# Designing a minibinder for an integron-associated protein

The target is the integron-associated effector binding protein domain-containing protein from Ferroplasma sp. Type II.

Target sequence: MRYLIDTDVKLIGLKSPDGPVSAGKTFDNLERKLLSLKGRKFYGLSKLEGDNLTYFACVKVQEEDASKLGLQEIVLPKGEYEREVIVDWEEHIDQISEQFEKMESKNIVDPQRFFVEYYRSRKELILMVPIK

Starting binder: DEEEEELEMDELELEIIAALMKFLMKKYRETDDPTEKRYYRNYLHIILYLLRRLFRRVLRKANSKDGIRLAATVDQVIRFLRRFLKEQKDKSSQ

Computed backbone of the complex, before any changes:
């Protein structure tokens, strides 16, 4: 489904040192740096720049100062995305990449923006692909 | 315990495979020799096979937060490598 983000989303988080390979450890590090996990929704942001795959583990900013927590500011840009939901995603892990690839095949991807994994709940994983 | 040790070994395997993958991607990008490019590309298909084998093993055992996260990580690394290989094919074909 086409989905419009009409205002940049301000996030705080950590760059994964080894792209998606260290993503899990990076989410663990992020969790340890946050003052509370209550109500926090996690984002995975990735993009390919040349042969470099960048990955960020993030949460939406609330009232925190990122530098005081040892975190960096990341912006999820406004614009058009294709959005899909995987229900019970932990039971359908192999569908994550398949769904991204399906979404990529149907659209012209904007290479300047991130692919998004938005962990909205324990059961719902929202995937977003930036499109032109 | 045994489950934690298996997870650590699977994580190490991913780290080793990913290091080789990134090295081969770098070499593929840096060489101008078509024969060497083909060798590096063929090795990257072997890397893809190793990642898929690791993925099946990790996915079968995924029953903890860390195990599920590792399975998702391997899945995304496979997607990245497949995208890399597809983009290189499109540039060199036709």
């Amino acid at each position: 489904m086409r989905y419009l983000i009409d205002t940049d989303v301000k996030l705080i988080g950590l760059k994964s040192p080894d792209g998606p390979v260290s993503a899990g450890k990076t989410f663990d590090n992020l969790e340890r740096k946050l003052l509370s996990l209550k109500g926090r929704k996690f984002y995975g942001l990735s993009k390919l720049e040349g042969d470099n795959l960048t990955y960020f583990a993030c949460v939406k900013v609330q009232e925190e100062d990122a530098s005081k927590l040892g975190l960096q500011e990341i912006v999820l840009p406004k614009g058009e995305y294709e959005r899909e939901v995987i229900v019970d995603w932990e039971e359908h892990i192999d569908q994550i990449s398949e769904q991204f690839e399906k979404m990529e095949s149907k659209n012209i991807v904007d290479p300047q923006r991130f692919f998004v994994e938005y962990y909205r709940s324990r059961k719902e994983l929202i995937l977003m692909v930036p499109i032109k | 315990d045994e489950e934690e040790e298996e997870l650590e070994m699977d994580e190490l395997e991913l780290e080793i495979i990913a290091a080789l993958m990134k090295f081969l991607m770098k070499k593929y990008r840096e060489t101008d020799d078509p024969t060497e490019k083909r060798y590096y590309r063929n090795y990257l298909h072997i890397i893809l096979y190793l990642l898929r084998r690791l993925f099946r093993r990790v996915l079968r055992k995924a029953n903890s937060k860390d195990g599920i996260r590792l399975a998702a990580t391997v899945d995304q690394v496979i997607r990245f490598l497949r995208r890399f290989l597809k983009e290189q094919k499109d540039k060199s074909s036709q």

All structures and binding effects here are computational predictions, not measurements.

## Phenylalanine 80 to methionine

The binder's Phe80 rests against the target's Leu48 and Leu53. How does a flexible chain compare with a ring here?

It is predicted to strengthen binding, and this design becomes the reference, the base for further substitutions. Met80 touches both leucines and also target Pro20, suggesting that it fits this nonpolar patch better.

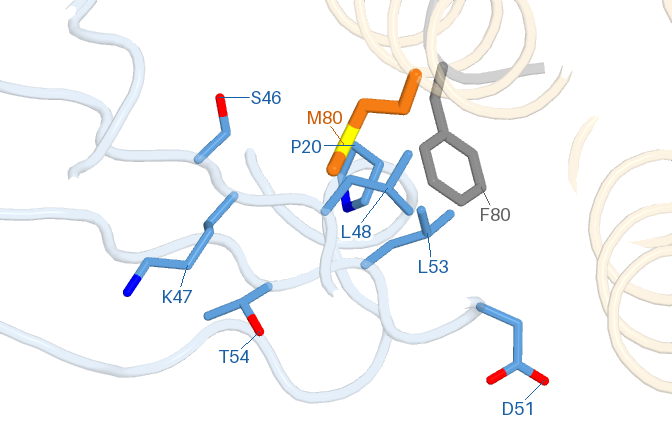
Phenylalanine 80 (gray) to methionine (orange), with target residues including Pro20, Leu48 and Leu53 in blue. Each close-up shows one of several predicted models, with close polar atoms joined by dashes; only those that persist from model to model count as bonds in the text.

## Methionine 21 to phenylalanine, isoleucine 68 to leucine

Binder Met21 grazes target Leu53, while binder Ile68 meets target Glu90 and Ile93. What happens when both change shape but stay nonpolar?

Predicted binding is greatly reduced, so the reference stands. The binder cannot be placed reliably, leaving no contacts to show which substitution is responsible.

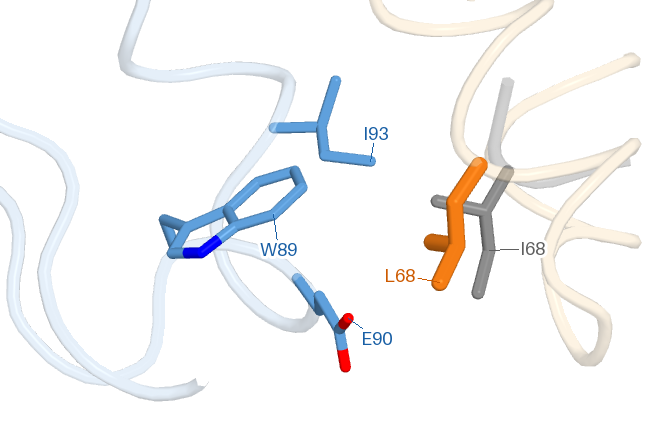
Isoleucine 68 to leucine, beside target Trp89, Glu90 and Ile93.

## Isoleucine 68 to histidine

Does a polar ring suit the spot where binder Ile68 touches target Glu90 and Ile93?

The modelled interaction gets much weaker, and isoleucine stays. His68 keeps the same neighbours but may match the nonpolar Ile93 poorly. Farther away, binder Gln76 loses its hydrogen bond to target Tyr55.

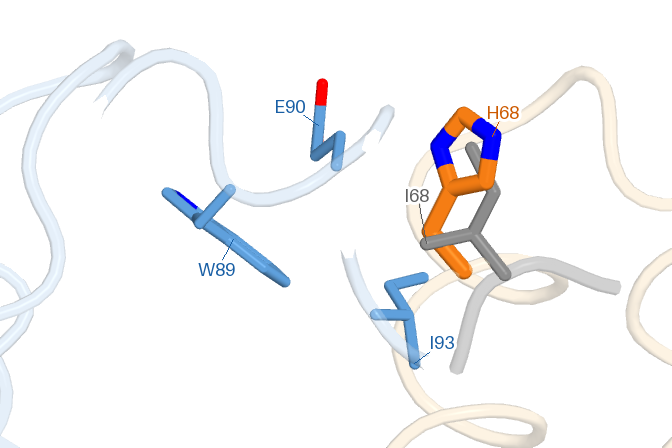
Isoleucine 68 to histidine, with target Trp89, Glu90 and Ile93.

## Glutamine 76 to glutamate

Binder Gln76 hydrogen-bonds to the target's Tyr55 and Glu117. What does a negative charge do here?

The design is predicted to bind better and becomes the reference. Glu76 hydrogen-bonds to target Ser46 and lies against Pro20 and Tyr55, while binder Lys65 gains a salt bridge to target Glu31. These gains may outweigh repulsion from Glu117.

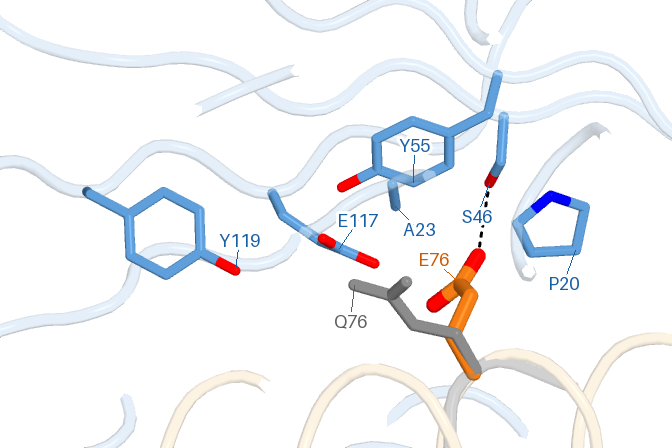
Glutamine 76 to glutamate, among target Pro20, Ser46, Tyr55 and Glu117.

## Leucine 14 to phenylalanine, isoleucine 68 to histidine

Binder Leu14 touches target Val21, and binder Ile68 now meets target Trp89, Glu90 and Ile93. How do rings at both positions fare?

Together they are predicted to weaken binding sharply and are discarded. Phe14 still reaches Val21, but His68 loses Trp89. Histidine is the likelier cause, given its earlier result alone.

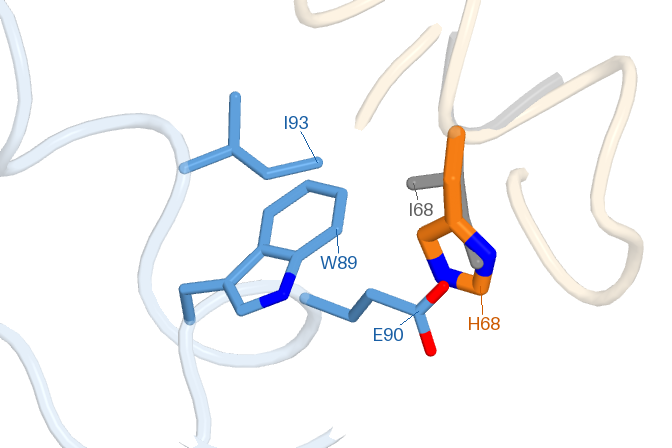
Isoleucine 68 to histidine, near target Trp89, Glu90 and Ile93.

## Valine 77 to threonine

Binder Val77 sits against target Pro20 and Val21. Does exchanging a methyl for a hydroxyl matter?

Predicted binding is essentially unchanged, and the reference keeps valine. Thr77 loses Pro20 but retains Val21, so a similar branched shape may be enough.

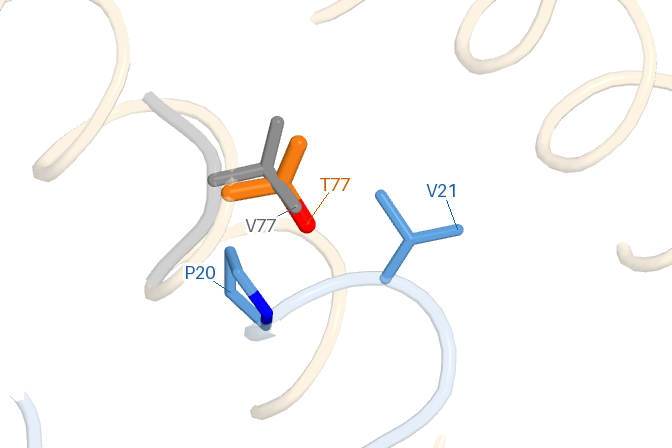
Valine 77 to threonine, beside target Pro20 and Val21.

## Arginine 79 to lysine

Binder Arg79 hydrogen-bonds to target Ser46 and runs along Ser97, Phe100 and Phe115. What comes of a different positive side chain?

The design is predicted to bind about as well, so arginine remains. Lys79 gives up Phe115, keeps the other contacts and forms a salt bridge with target Glu117, plausibly an even trade.

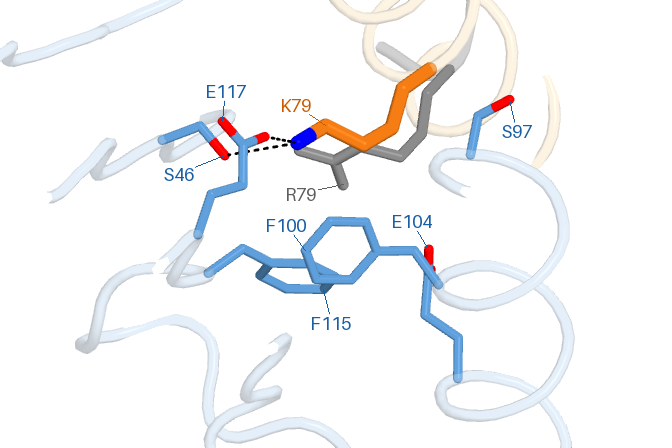
Arginine 79 to lysine, with target Ser46, Ser97, Phe100, Phe115 and Glu117.

## Leucine 59 to lysine

In the binder's second helix, Leu59 contacts target Ile93 and Asp94. How does a positive charge suit this mixed surface?

The modelled interaction stays about level, and leucine is retained. Lys59 exchanges the packing for a salt bridge to Asp94, which seems to be of similar value.

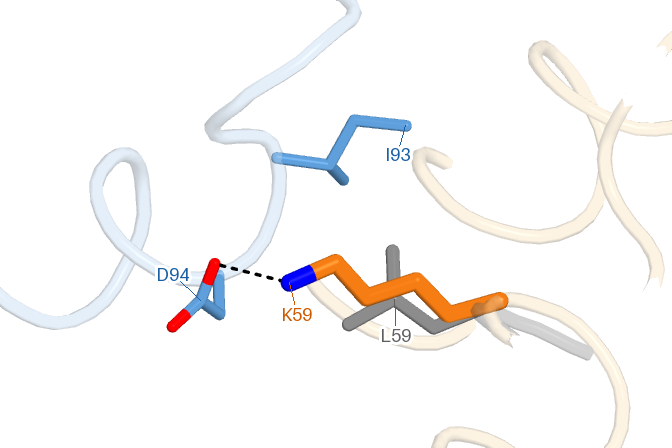
Leucine 59 to lysine, next to target Ile93 and Asp94.

## Isoleucine 68 to alanine, arginine 69 to glutamate

Binder Ile68 lies against target Trp89, Glu90 and Ile93. Its neighbour Arg69 touches target Gly24 and forms salt bridges with Asp28 and Glu31. What if the first shrinks and the second reverses charge?

This design is predicted to bind far worse and is set aside. No dependable bound structure emerges. Lost packing and repulsion between acids are both plausible, but their effects cannot be separated.

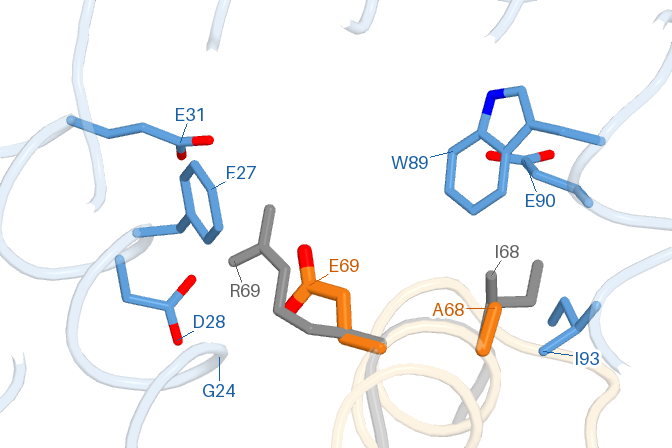
Isoleucine 68 to alanine and arginine 69 to glutamate, overlaid on the reference pose near target Asp28, Glu31, Trp89 and Ile93.

## Alanine 18 to valine, glutamate 76 to aspartate

Binder Ala18 touches target Val21, while binder Glu76 reaches target Pro20, Ser46 and Tyr55. What follows from enlarging one and shortening the other?

Predicted binding is much reduced, and neither is kept. Val18 still meets Val21, but Asp76 loses Ser46 and Tyr55 while staying near target Glu117. The shorter acid may suffer repulsion without compensation, though valine's bulk could also contribute.

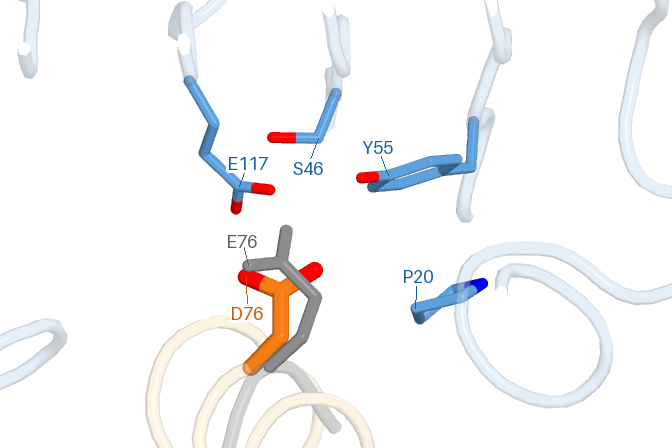
Glutamate 76 to aspartate, among target Pro20, Ser46, Tyr55 and Glu117.

## Aspartate 75 to asparagine

Binder Asp75 hydrogen-bonds to both the backbone and side chain of target Ser97. How does its neutral counterpart compare?

Asparagine is predicted to weaken binding greatly, so aspartate stays. Asn75 still bonds to Ser97, but its backbone partner becomes target Ile93, which binder Ala71 no longer touches. Replacing a hydrogen-bond acceptor with a donor probably disturbs the local fit.

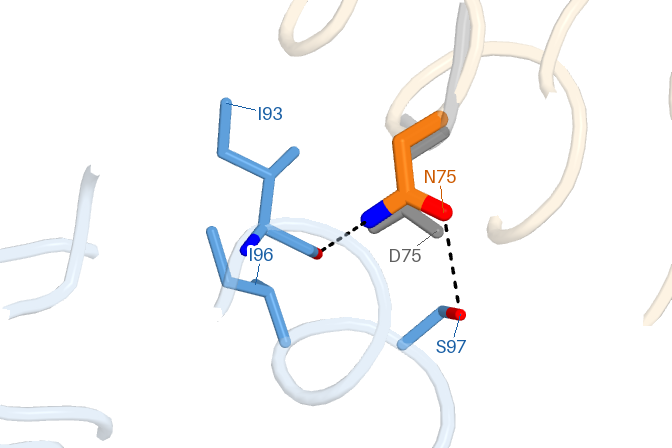
Aspartate 75 to asparagine, with target Ile93, Ile96 and Ser97.

## Arginine 69 to alanine, arginine 82 to tyrosine

Binder Arg69 pairs with target Asp28 and Glu31, and binder Arg82 with target Glu101. What is the effect of removing both charges?

The modelled interaction gets weaker, and the reference holds. Ala69 makes no lasting target contact, while Tyr82 touches Glu101 without a salt bridge. Lost charge pairing at either site could explain the result.

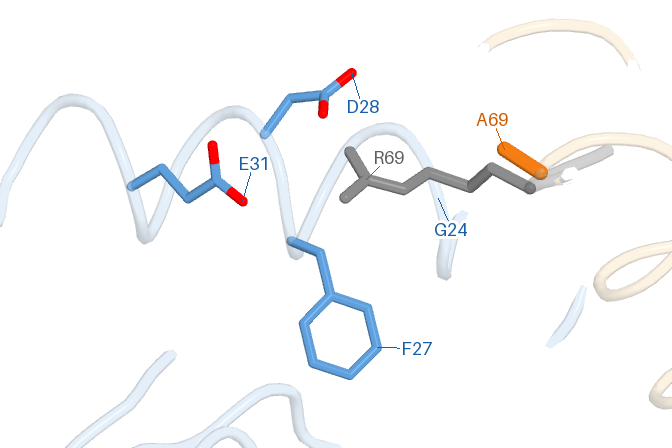
Arginine 69 to alanine, near target Gly24, Phe27, Asp28 and Glu31.

## Phenylalanine 84 to aspartate

Binder Phe84 leans on target Gly50 and Asp51. How does a small acid fare there?

Predicted binding falls steeply, and phenylalanine is kept. The binder's placement is too uncertain to read contacts, but aspartate would plausibly remove packing surface and repel Asp51.

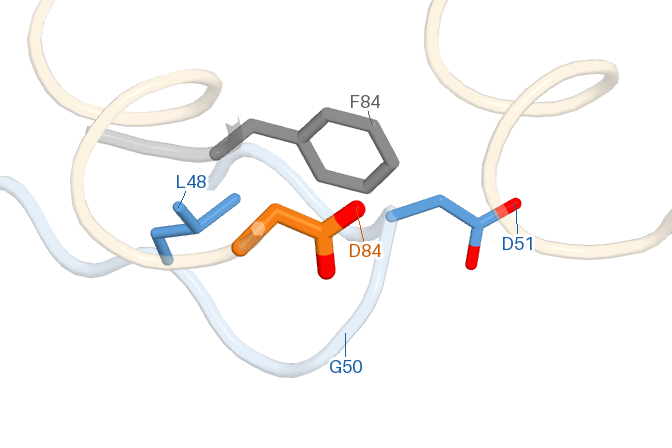
Phenylalanine 84 to aspartate, overlaid on the reference pose beside target Leu48, Gly50 and Asp51.

## Leucine 14 to phenylalanine, phenylalanine 55 to arginine

Binder Leu14 contacts target Val21, and binder Phe55 covers target Ile93 and Asp94. What if one gains a ring while the other trades its ring for a charge?

Predicted binding is improved, making this design the reference. Phe14 keeps Val21, Arg55 touches only Asp94, and binder Glu76 gains a hydrogen bond to target Tyr55. Arginine may suit its acidic neighbour, but no salt bridge appears, and neither substitution can be credited alone.

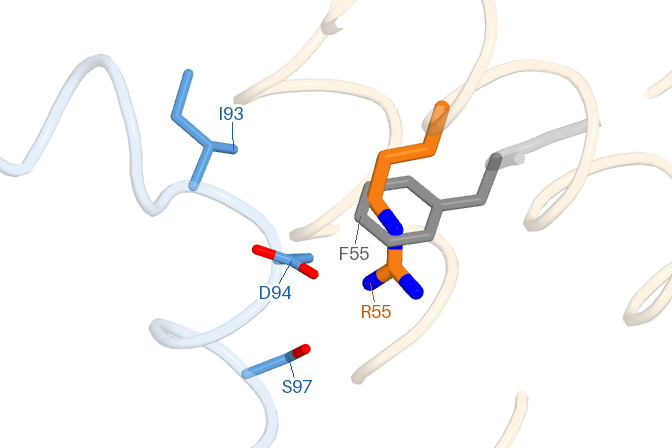
Phenylalanine 55 to arginine, with target Ile93, Asp94 and Ser97.

## Glutamate 15 to methionine

Binder Glu15 forms a salt bridge with target Lys25. What does an uncharged replacement do?

It leaves predicted binding about the same, and glutamate remains. Met15 has no consistent target partner, suggesting that the bridge adds little.

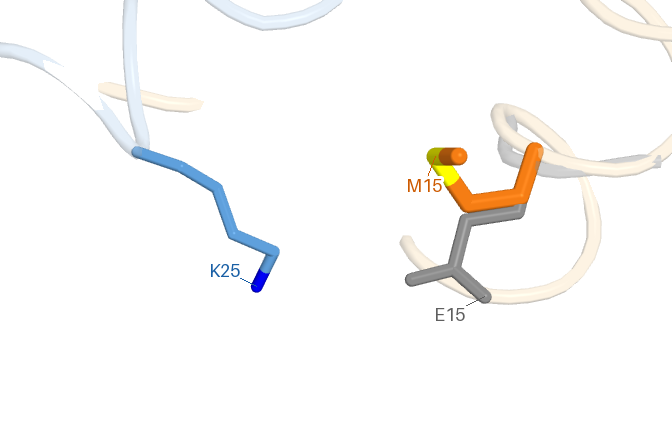
Glutamate 15 to methionine, near target Lys25.

## Glutamate 15 to lysine

What if the same binder glutamate, paired with target Lys25, becomes positive?

The design is predicted to bind much worse and is not adopted. It yields no reliable bound arrangement. Since methionine is tolerated, repulsion from Lys25 is a likelier cause than the missing bridge.

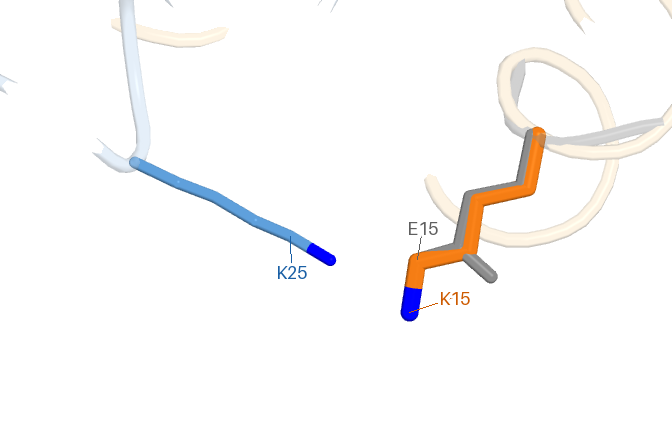
Glutamate 15 to lysine, overlaid on the reference pose by target Lys25.

## What the predictions favor

The best design combines leucine 14 to phenylalanine, phenylalanine 55 to arginine, glutamine 76 to glutamate and phenylalanine 80 to methionine. Its interface is modelled confidently, and it is predicted to bind far better than the starting binder.

Final binder: DEEEEELEMDELEFEIIAALMKFLMKKYRETDDPTEKRYYRNYLHIILYLLRRLRRRVLRKANSKDGIRLAATVDEVIRMLRRFLKEQKDKSSQ

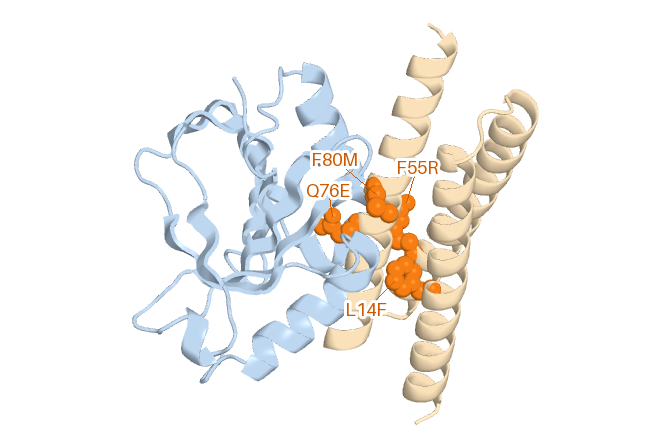
The final complex, with the target pale blue, the binder pale orange and the substituted side chains as orange spheres.

The binder's third helix carries most of the interface. There, the predictions favor isoleucine at 68 beside target Trp89, aspartate at 75 to bond with target Ser97, glutamate at 76 to reach target Tyr55, and flexible methionine at 80 against target Pro20. They also favor keeping a ring at 84 and, judging from paired substitutions, arginines at 69 and 82 opposite the target's Asp28, Glu31 and Glu101. On the binder's other helices, Phe14 and Arg55 are favored together.

The binder tolerates Met15, Lys59, Thr77 or Lys79 without a predicted gain. The predictions argue against histidine at 68, asparagine at 75, a positive charge facing target Lys25, and an acid facing target Asp51. Shortening binder Glu76 and reversing the charge of binder Arg69 also look unfavorable, though each is tested only alongside another substitution.